# Changing a minibinder against the putative HTH-type transcriptional regulator YusO

Target, YusO from Planctomycetota: MEQRLKEIIDVSEELGDCLVFNAISRVDRAGKDALSGLTGRQIHVVVGLSKIEPCSLKAAAKRMGVSDASASVMVDTLVGKGMLRRVRDEHDRRKVLISLTDEVRQSMEEIDEEIWATYVRFTKKLDDDVLDRWHAVMGELKEVLDECRDEFE

Starting binder: SLYYYLQGLPFSFGHADLALAVAESEDATDSDLDWARQVLDRLERKIERIAELDAGSGVFAEEIEIAERELEHLQRKLERLARKYERRKRRRQ

Predicted starting complex, target first:
Amino acid sequence: MEQRLKEIIDVSEELGDCLVFNAISRVDRAGKDALSGLTGRQIHVVVGLSKIEPCSLKAAAKRMGVSDASASVMVDTLVGKGMLRRVRDEHDRRKVLISLTDEVRQSMEEIDEEIWATYVRFTKKLDDDVLDRWHAVMGELKEVLDECRDEFE
Amino acid sequence: SLYYYLQGLPFSFGHADLALAVAESEDATDSDLDWARQVLDRLERKIERIAELDAGSGVFAEEIEIAERELEHLQRKLERLARKYERRKRRRQ
């Protein structure tokens, strides 16, 4: 095993941990975590639905990996906690969809913005030529990942 | 929320498994054993920090407990590998 590979693995993990942890800590200190008071399972559900909202109950159940009945109970609980809401389908007003509340969506967007800001602060400590080389290397890595994606099926 | 940080734990345990596999090799060196120690120490510090941040709420107590038990398993495995490595090293001297 090459020493370079060990170092790449170690630094890659440390960088990801440092940037994400720093961003979360700053959001938490600012009191902007709208997900406060949820169980770990409930947070997992809200974050998962944020990626597919607005969605039907069937789609939510499929995302949660549970029956429609179990999904309906969880959605009712989260609506009662101000995390989710039911909205009418734009194209068929008889259909009811599940969406994040504006407060929760905004809170999650603030986390994303803080992650971005943390990346900006970190990269400002790099010389421009270092940042350019990193960008070029990441571009080449992306091409390899795209080629390998089909092999990992 | 700690959710995003917790999503990285399976990846961190994957790195630990790799480092232990390298340390288990018959060709393992002092550097390979040291790397495995460093990876497990880093994983331990990560789990401890997650636990500290969750201490007031307990929201992820179950996930943290599972991670702590798995870390203990890997740490015991490393101790066995370290003893096996030192015995092998003595025979070769």

All structures and binding effects here are computed estimates that only experiments could confirm.

## Mutant 1

The modeling suggests that Ser1Trp, Ser12His and Phe60His, versus the starting binder, loosen binding. Before the changes, the binder's terminal Ser1 only grazes the target near Ile24, Ser12 in helix 1 hydrogen-bonds to target Glu13, and loop residue Phe60 rests on target Gly40. The mutant has no reliable pose, so the damage cannot be located.

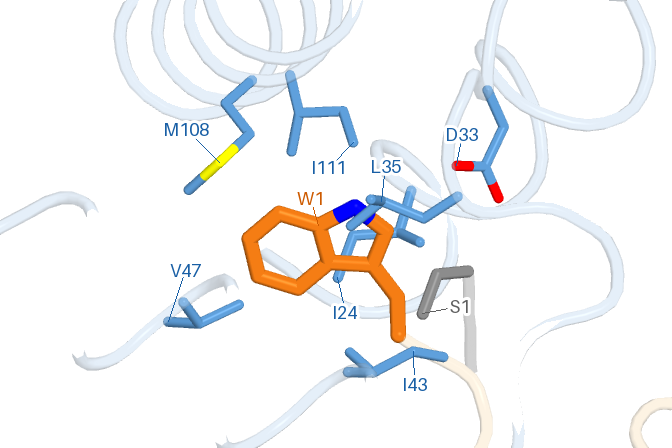
Ser1Trp near target Ile24, Asp33 and Ile111, with the old side chain gray, the new one orange and target residues blue. Here and below, any dashes link polar atoms that lie close in one sampled model; a bond that most other predictions lack is treated as absent in the text.

## Mutant 2

Against the target, Tyr4Gln, Tyr5Met and Phe60Tyr make for a worse predicted binder. In the starting binder's helix 1, Tyr4 lies against target Ile111, and Tyr5 against target Asp17 and Phe21. Removing these rings may cost nonpolar contact, but no trustworthy complex emerges, and the hydroxyl added at binder position 60 could also matter.

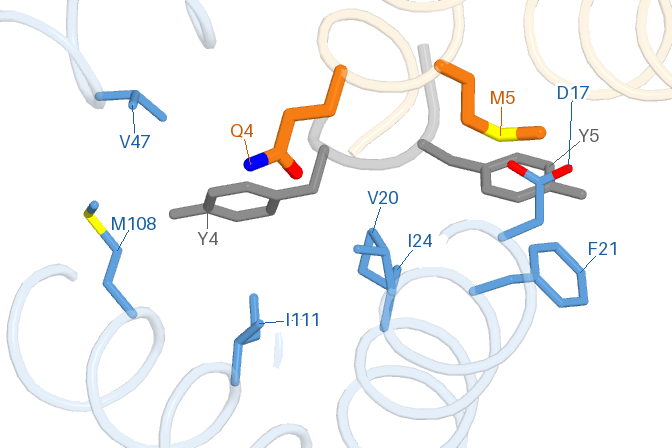
Tyr5Met and Tyr4Gln with target Asp17, Phe21, Ile24 and Ile111.

## Mutant 3

Assuming the binder acquires Ser12Asp and Arg42His, the complex is expected to be less stable. Binder Arg42, in helix 2, forms salt bridges with target Asp10, Glu13 and Glu14. Histidine is shorter and mostly neutral, while the new aspartate would face target Glu13. Both plausibly suit this acidic patch poorly, though the mutant's placement is uncertain.

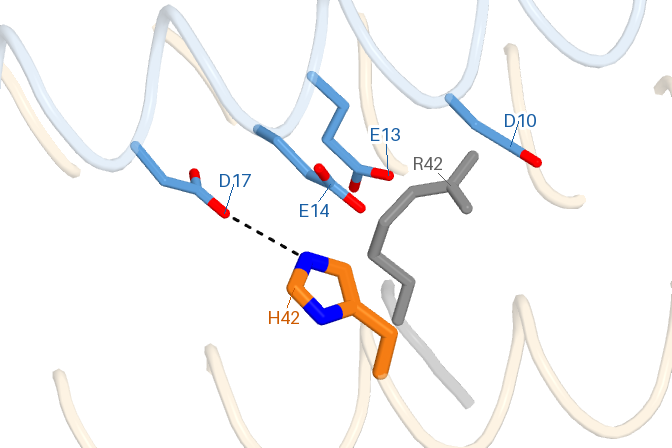
Arg42His with target Asp10, Glu13, Glu14 and Asp17.

## Mutant 4

Provided Trp35Asn is present, the binder's predicted hold on the target loosens. Trp35, in binder helix 2, covers target Lys6 and Asp10 and hydrogen-bonds to the latter. Asparagine can donate a hydrogen bond too, but lacks the indole's reach and broad face, which may be why no convincing pose is found. The starting binder remains the best design so far.

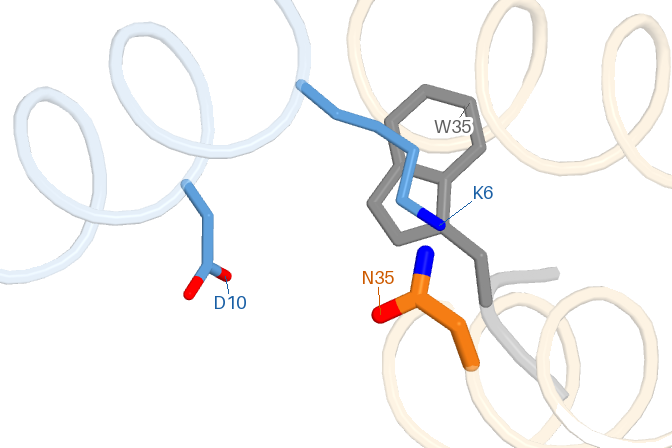
Trp35Asn with target Lys6 and Asp10.

## Mutant 5

Logged His15Lys. Predicted affinity for the target: improved. In binder helix 1, His15 touches target Ile9 and hydrogen-bonds to Glu13. Lysine keeps the Ile9 contact and forms salt bridges with target Asp10 and Glu13, so a flexible positive side chain seems to fit this acidic surface better.

Nearby, binder Arg42 gives up its bridge to target Glu13, binder Phe11 settles against that glutamate, and binder Asp32 and Trp35 reach target Met1. The change is carried forward.

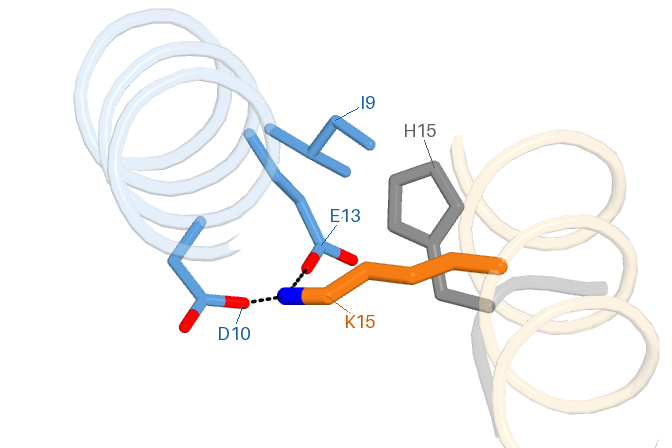
His15Lys with target Ile9, Asp10 and Glu13.

## Mutant 6

On this prediction, Ser1Phe, Tyr4Arg and Gly8Thr would make binding much stronger than in mutant 5. Where serine only skims the surface, binder Phe1 nestles against target Ile24, Val27, Lys32, Asp33 and Ile111, and its backbone hydrogen-bonds to Asp33. Binder Arg4 loses the tyrosine's contact with target Ile24, but keeps Ile111 and adds a salt bridge to Asp112. Binder Thr8 brushes target Asp17 and Val20, where glycine has no steady contact.

Filling a largely nonpolar site and pairing a charge beside it could both help, but their shares cannot be separated. All three changes are kept.

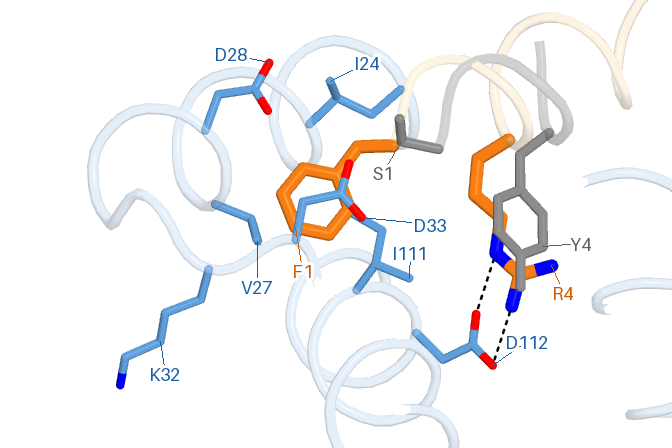
Ser1Phe and Tyr4Arg with target Ile24, Val27, Asp33, Ile111 and Asp112.

## Mutant 7

The modeling suggests that Thr8Lys and Trp35Tyr, versus the best design so far, greatly loosen binding. Binder Trp35 now spans target Met1, Lys6, Ile9 and Asp10, and tyrosine may not reproduce that coverage or the hydrogen bond to Asp10. Lysine might also crowd the space by target Val20. With no dependable pose, both ideas remain guesses.

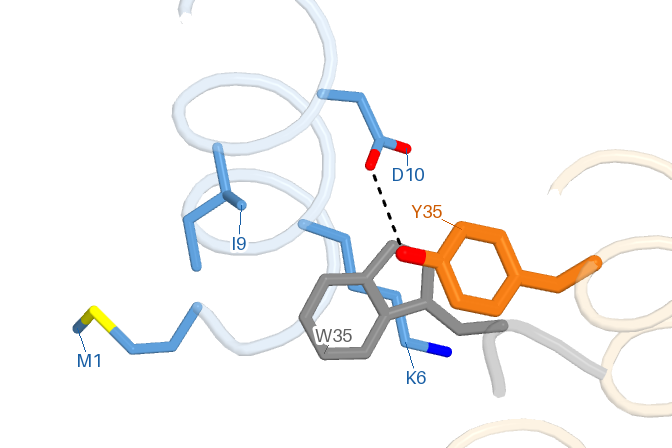
Trp35Tyr with target Met1, Lys6, Ile9 and Asp10.

## Mutant 8

Against the target, Phe1Met, Tyr3Asn and Glu63Ser make for a far worse predicted binder. Of the phenylalanine's partners, binder Met1 retains only target Ile111, and the backbone hydrogen bond disappears. Binder Tyr3 lies on target Leu35, Ile43 and Val47, whereas the small, polar asparagine reaches only Val47. In helix 3, binder Ser63 loses the glutamate's faint touch on target Gly40. Reduced nonpolar packing is a likely explanation, though no change is tested alone.

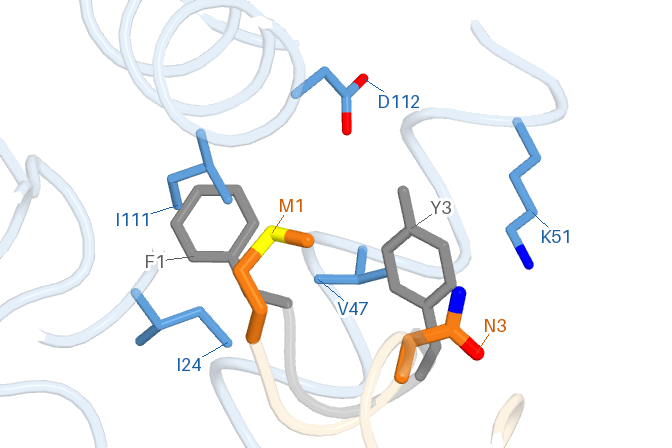
Phe1Met and Tyr3Asn with target Ile24, Val47 and Ile111, the old binder laid onto the new pose.

## Mutant 9

Assuming the binder acquires Gln7His, Val22Ala and Trp35Asn, the complex is expected to be much less stable. Binder Gln7 only skirts target Val47 and Lys51, while binder Val22 and Trp35 both touch target Met1. Shrinking that pair could uncover the start of the target chain, but the mutant cannot be placed reliably. The result agrees with mutant 4, although the other changes may contribute.

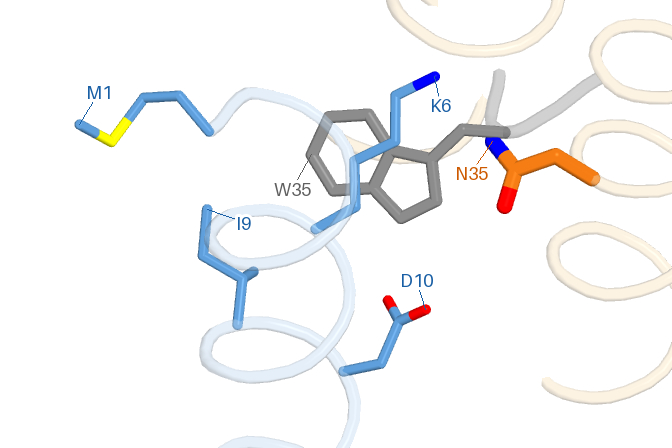
Trp35Asn with target Met1, Lys6, Ile9 and Asp10.

## Mutant 10

Provided Phe1Ser and Lys15His are present, the binder's predicted hold loosens sharply. Both restore starting residues. Binder Ser1 merely brushes the site the ring filled, and binder His15 exchanges the salt bridges to target Asp10 and Glu13 for a hydrogen bond to Glu13. Binder Arg42 recovers its own bridge to that glutamate, apparently without making up the loss.

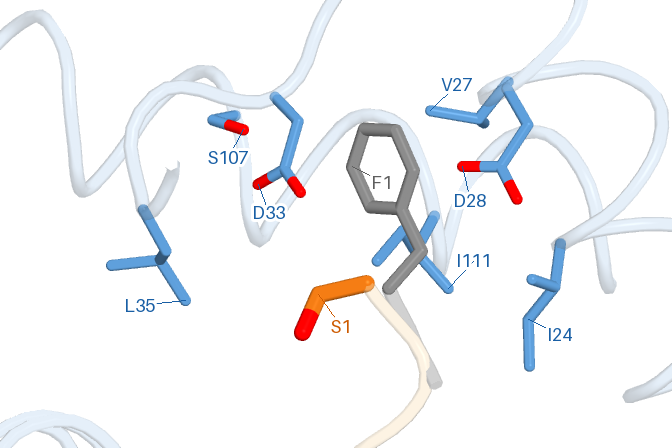
Phe1Ser with target Ile24, Val27, Asp33 and Ile111.

## Mutant 11

Logged Ser12Arg. Predicted affinity for the target: greatly worsened. Binder Ser12 hydrogen-bonds to target Glu13, so arginine might seem a natural partner, yet the mutant yields no credible complex. Perhaps this position has room only for a small hydrogen-bond donor, which would also fit the histidine and aspartate results in mutants 1 and 3. Mutant 6 remains the best design so far.

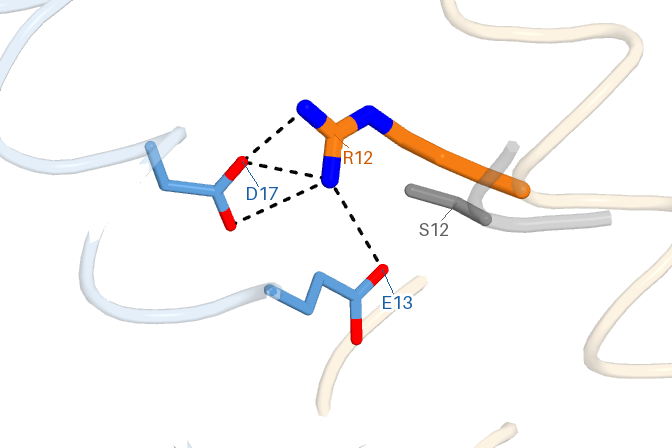
Ser12Arg with target Glu13 and Asp17.

## Mutant 12

On this prediction, Leu33Ile and Glu63Asp would make binding stronger. Binder position 33, in helix 2, has no lasting target contact with either side chain. At binder position 63, glutamate hardly reaches target Gly40, whereas aspartate sits against target His44 and hydrogen-bonds to it. The shorter side chain may position its carboxylate better, though an indirect effect of the isoleucine cannot be excluded. Both changes are carried forward.

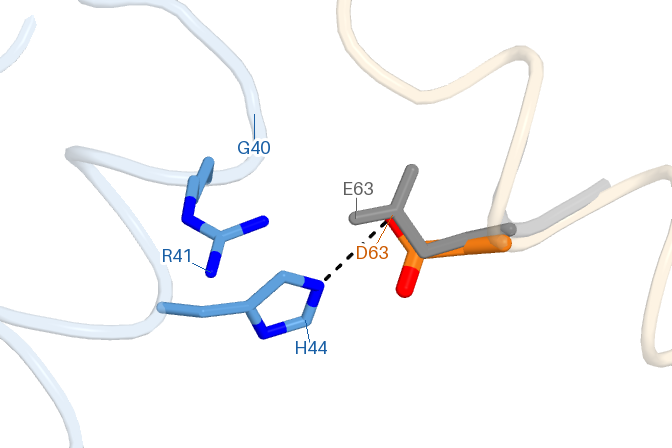
Glu63Asp with target Gly40, Arg41 and His44.

## Mutant 13

The modeling suggests that Tyr3Arg, Arg4Glu and Val59Phe, versus mutant 12, greatly loosen binding. The first puts a charge where binder Tyr3 meets target Leu35, Ile43 and Val47. The second turns the salt-bridge partner of target Asp112 into a like charge, and the third adds bulk to the binder loop beside target Gly40. Any could be harmful, and the pose is too uncertain to say which.

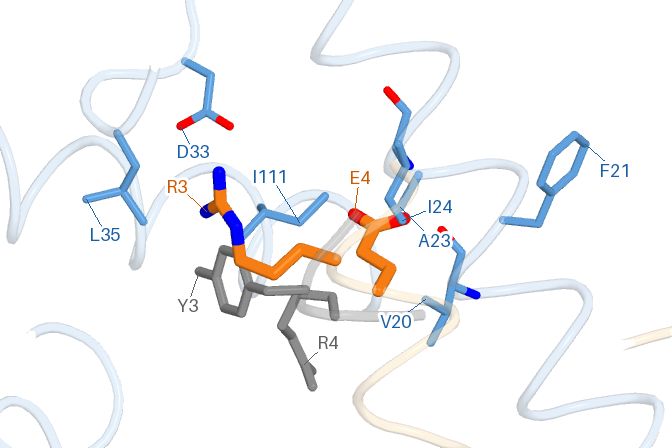
Tyr3Arg and Arg4Glu with target Ile24, Leu35 and Ile111, the mutant laid onto the earlier design's pose.

## Mutant 14

Against the target, Val59Ala makes for an essentially unchanged predicted binder. With either residue, this binder loop forms a backbone-to-backbone hydrogen bond with target Gly40. That bond needs no side-chain atoms, which probably explains the tolerance. Valine stays in the best design so far.

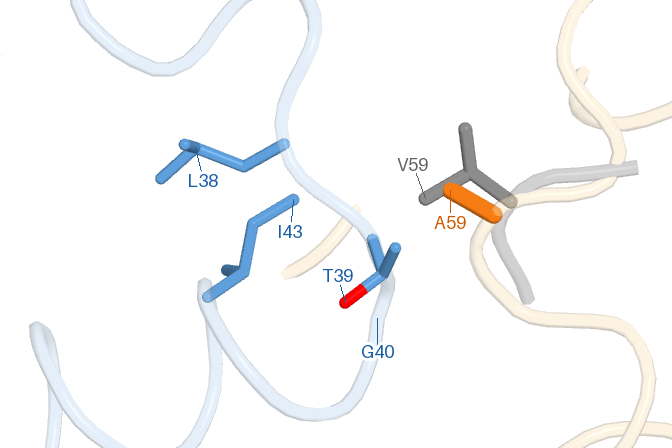
Val59Ala with target Thr39, Gly40 and Ile43.

## Mutant 15

Assuming the binder acquires Lys15Phe, the complex is expected to be much less stable. The ring still touches target Ile9 and Glu13, but cannot replace the salt bridges to Asp10 and Glu13. Binder Phe11 also leaves target Glu13, and binder Asp32 loses its hydrogen bond to the backbone of target Met1. Taken with the histidine results, this suggests that charge matters more than bulk at binder position 15.

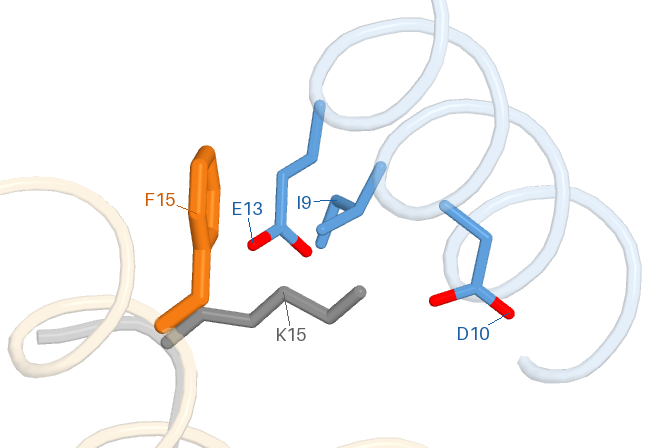
Lys15Phe with target Ile9, Asp10 and Glu13.

## Mutant 16

Provided Phe1Tyr, Leu18Lys and Lys46Arg are present, the binder's predicted hold loosens markedly. Tyrosine brings a hydroxyl to the site lined by target Ile24, Val27 and Ile111. Binder Leu18 has only a glancing contact with target Ile9, and arginine could in principle keep binder Lys46's salt bridge to target Asp17. No reliable pose emerges, and the earlier contacts do not explain so large a drop.

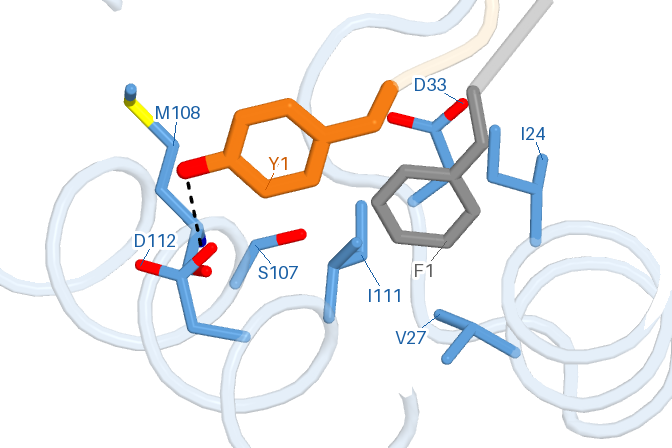
Phe1Tyr with target Ile24, Val27, Asp33 and Ile111.

## Mutant 17

Logged Tyr3Leu. Predicted affinity for the target: worsened. Leucine keeps target Ile43 and Val47 and picks up His44, but no longer reaches Leu35. Binder Phe1 gains contact with target Ser107 while losing its backbone hydrogen bond to Asp33. Nonpolar character alone seems insufficient here, and the longer aromatic side chain may help seat the binder's N-terminus.

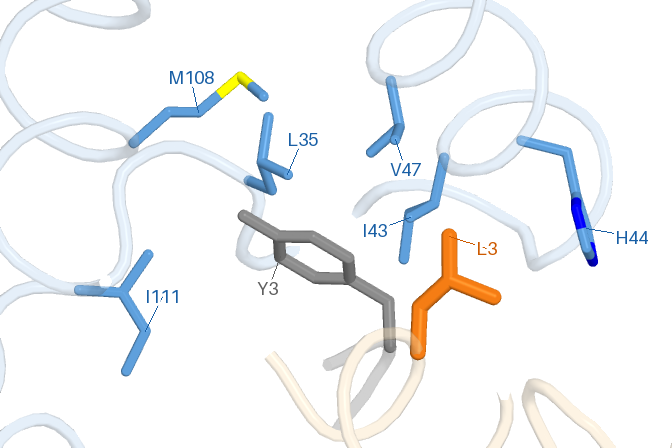
Tyr3Leu with target Leu35, Ile43, His44 and Val47.

## The overall best design

Mutant 12 is the overall best, carrying Ser1Phe, Tyr4Arg, Gly8Thr, His15Lys, Leu33Ile and Glu63Asp. It is predicted to bind far better than the starting binder, with a confidently modeled interface.

Final binder: FLYRYLQTLPFSFGKADLALAVAESEDATDSDIDWARQVLDRLERKIERIAELDAGSGVFAEDIEIAERELEHLQRKLERLARKYERRKRRRQ

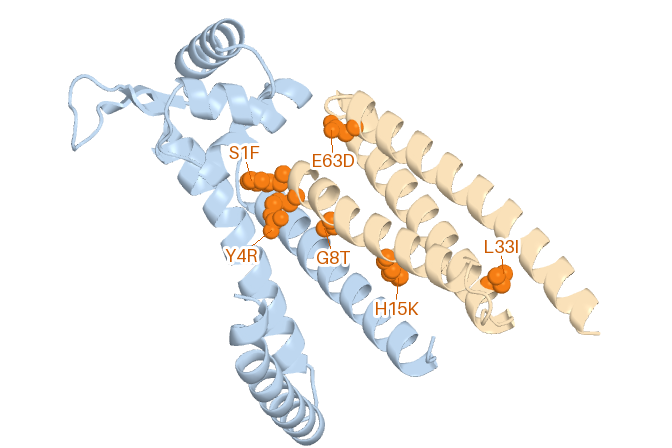
The whole final complex, with the target pale blue, the binder pale orange and side chains that differ from the start as orange spheres.

## What this target wants from a binder

On the target's nonpolar surface, the predictions favor aromatic side chains: binder Phe1 against target Ile24, Val27 and Ile111, and binder Tyr3 across target Leu35, Ile43 and Val47. Beside them, binder Arg4 pairs with target Asp112. The support for Phe1 and Arg4 comes only from combined changes.

Along the target's acidic stretch, they favor binder Lys15 bridging target Asp10 and Glu13, a small Ser12 bonding to target Glu13, and the broad Trp35 covering target Met1, Lys6 and Asp10. Binder Arg42 and Lys46 add salt bridges to target Asp10 and Asp17, though neither is tested alone. At the other end, binder Asp63 appears well placed for target His44, while position 59 binds through its backbone and accepts valine or alanine.

The predictions argue against shrinking binder Tyr3 or Trp35, removing the charge at position 15, or putting a long side chain at position 12, even one whose charge complements the target.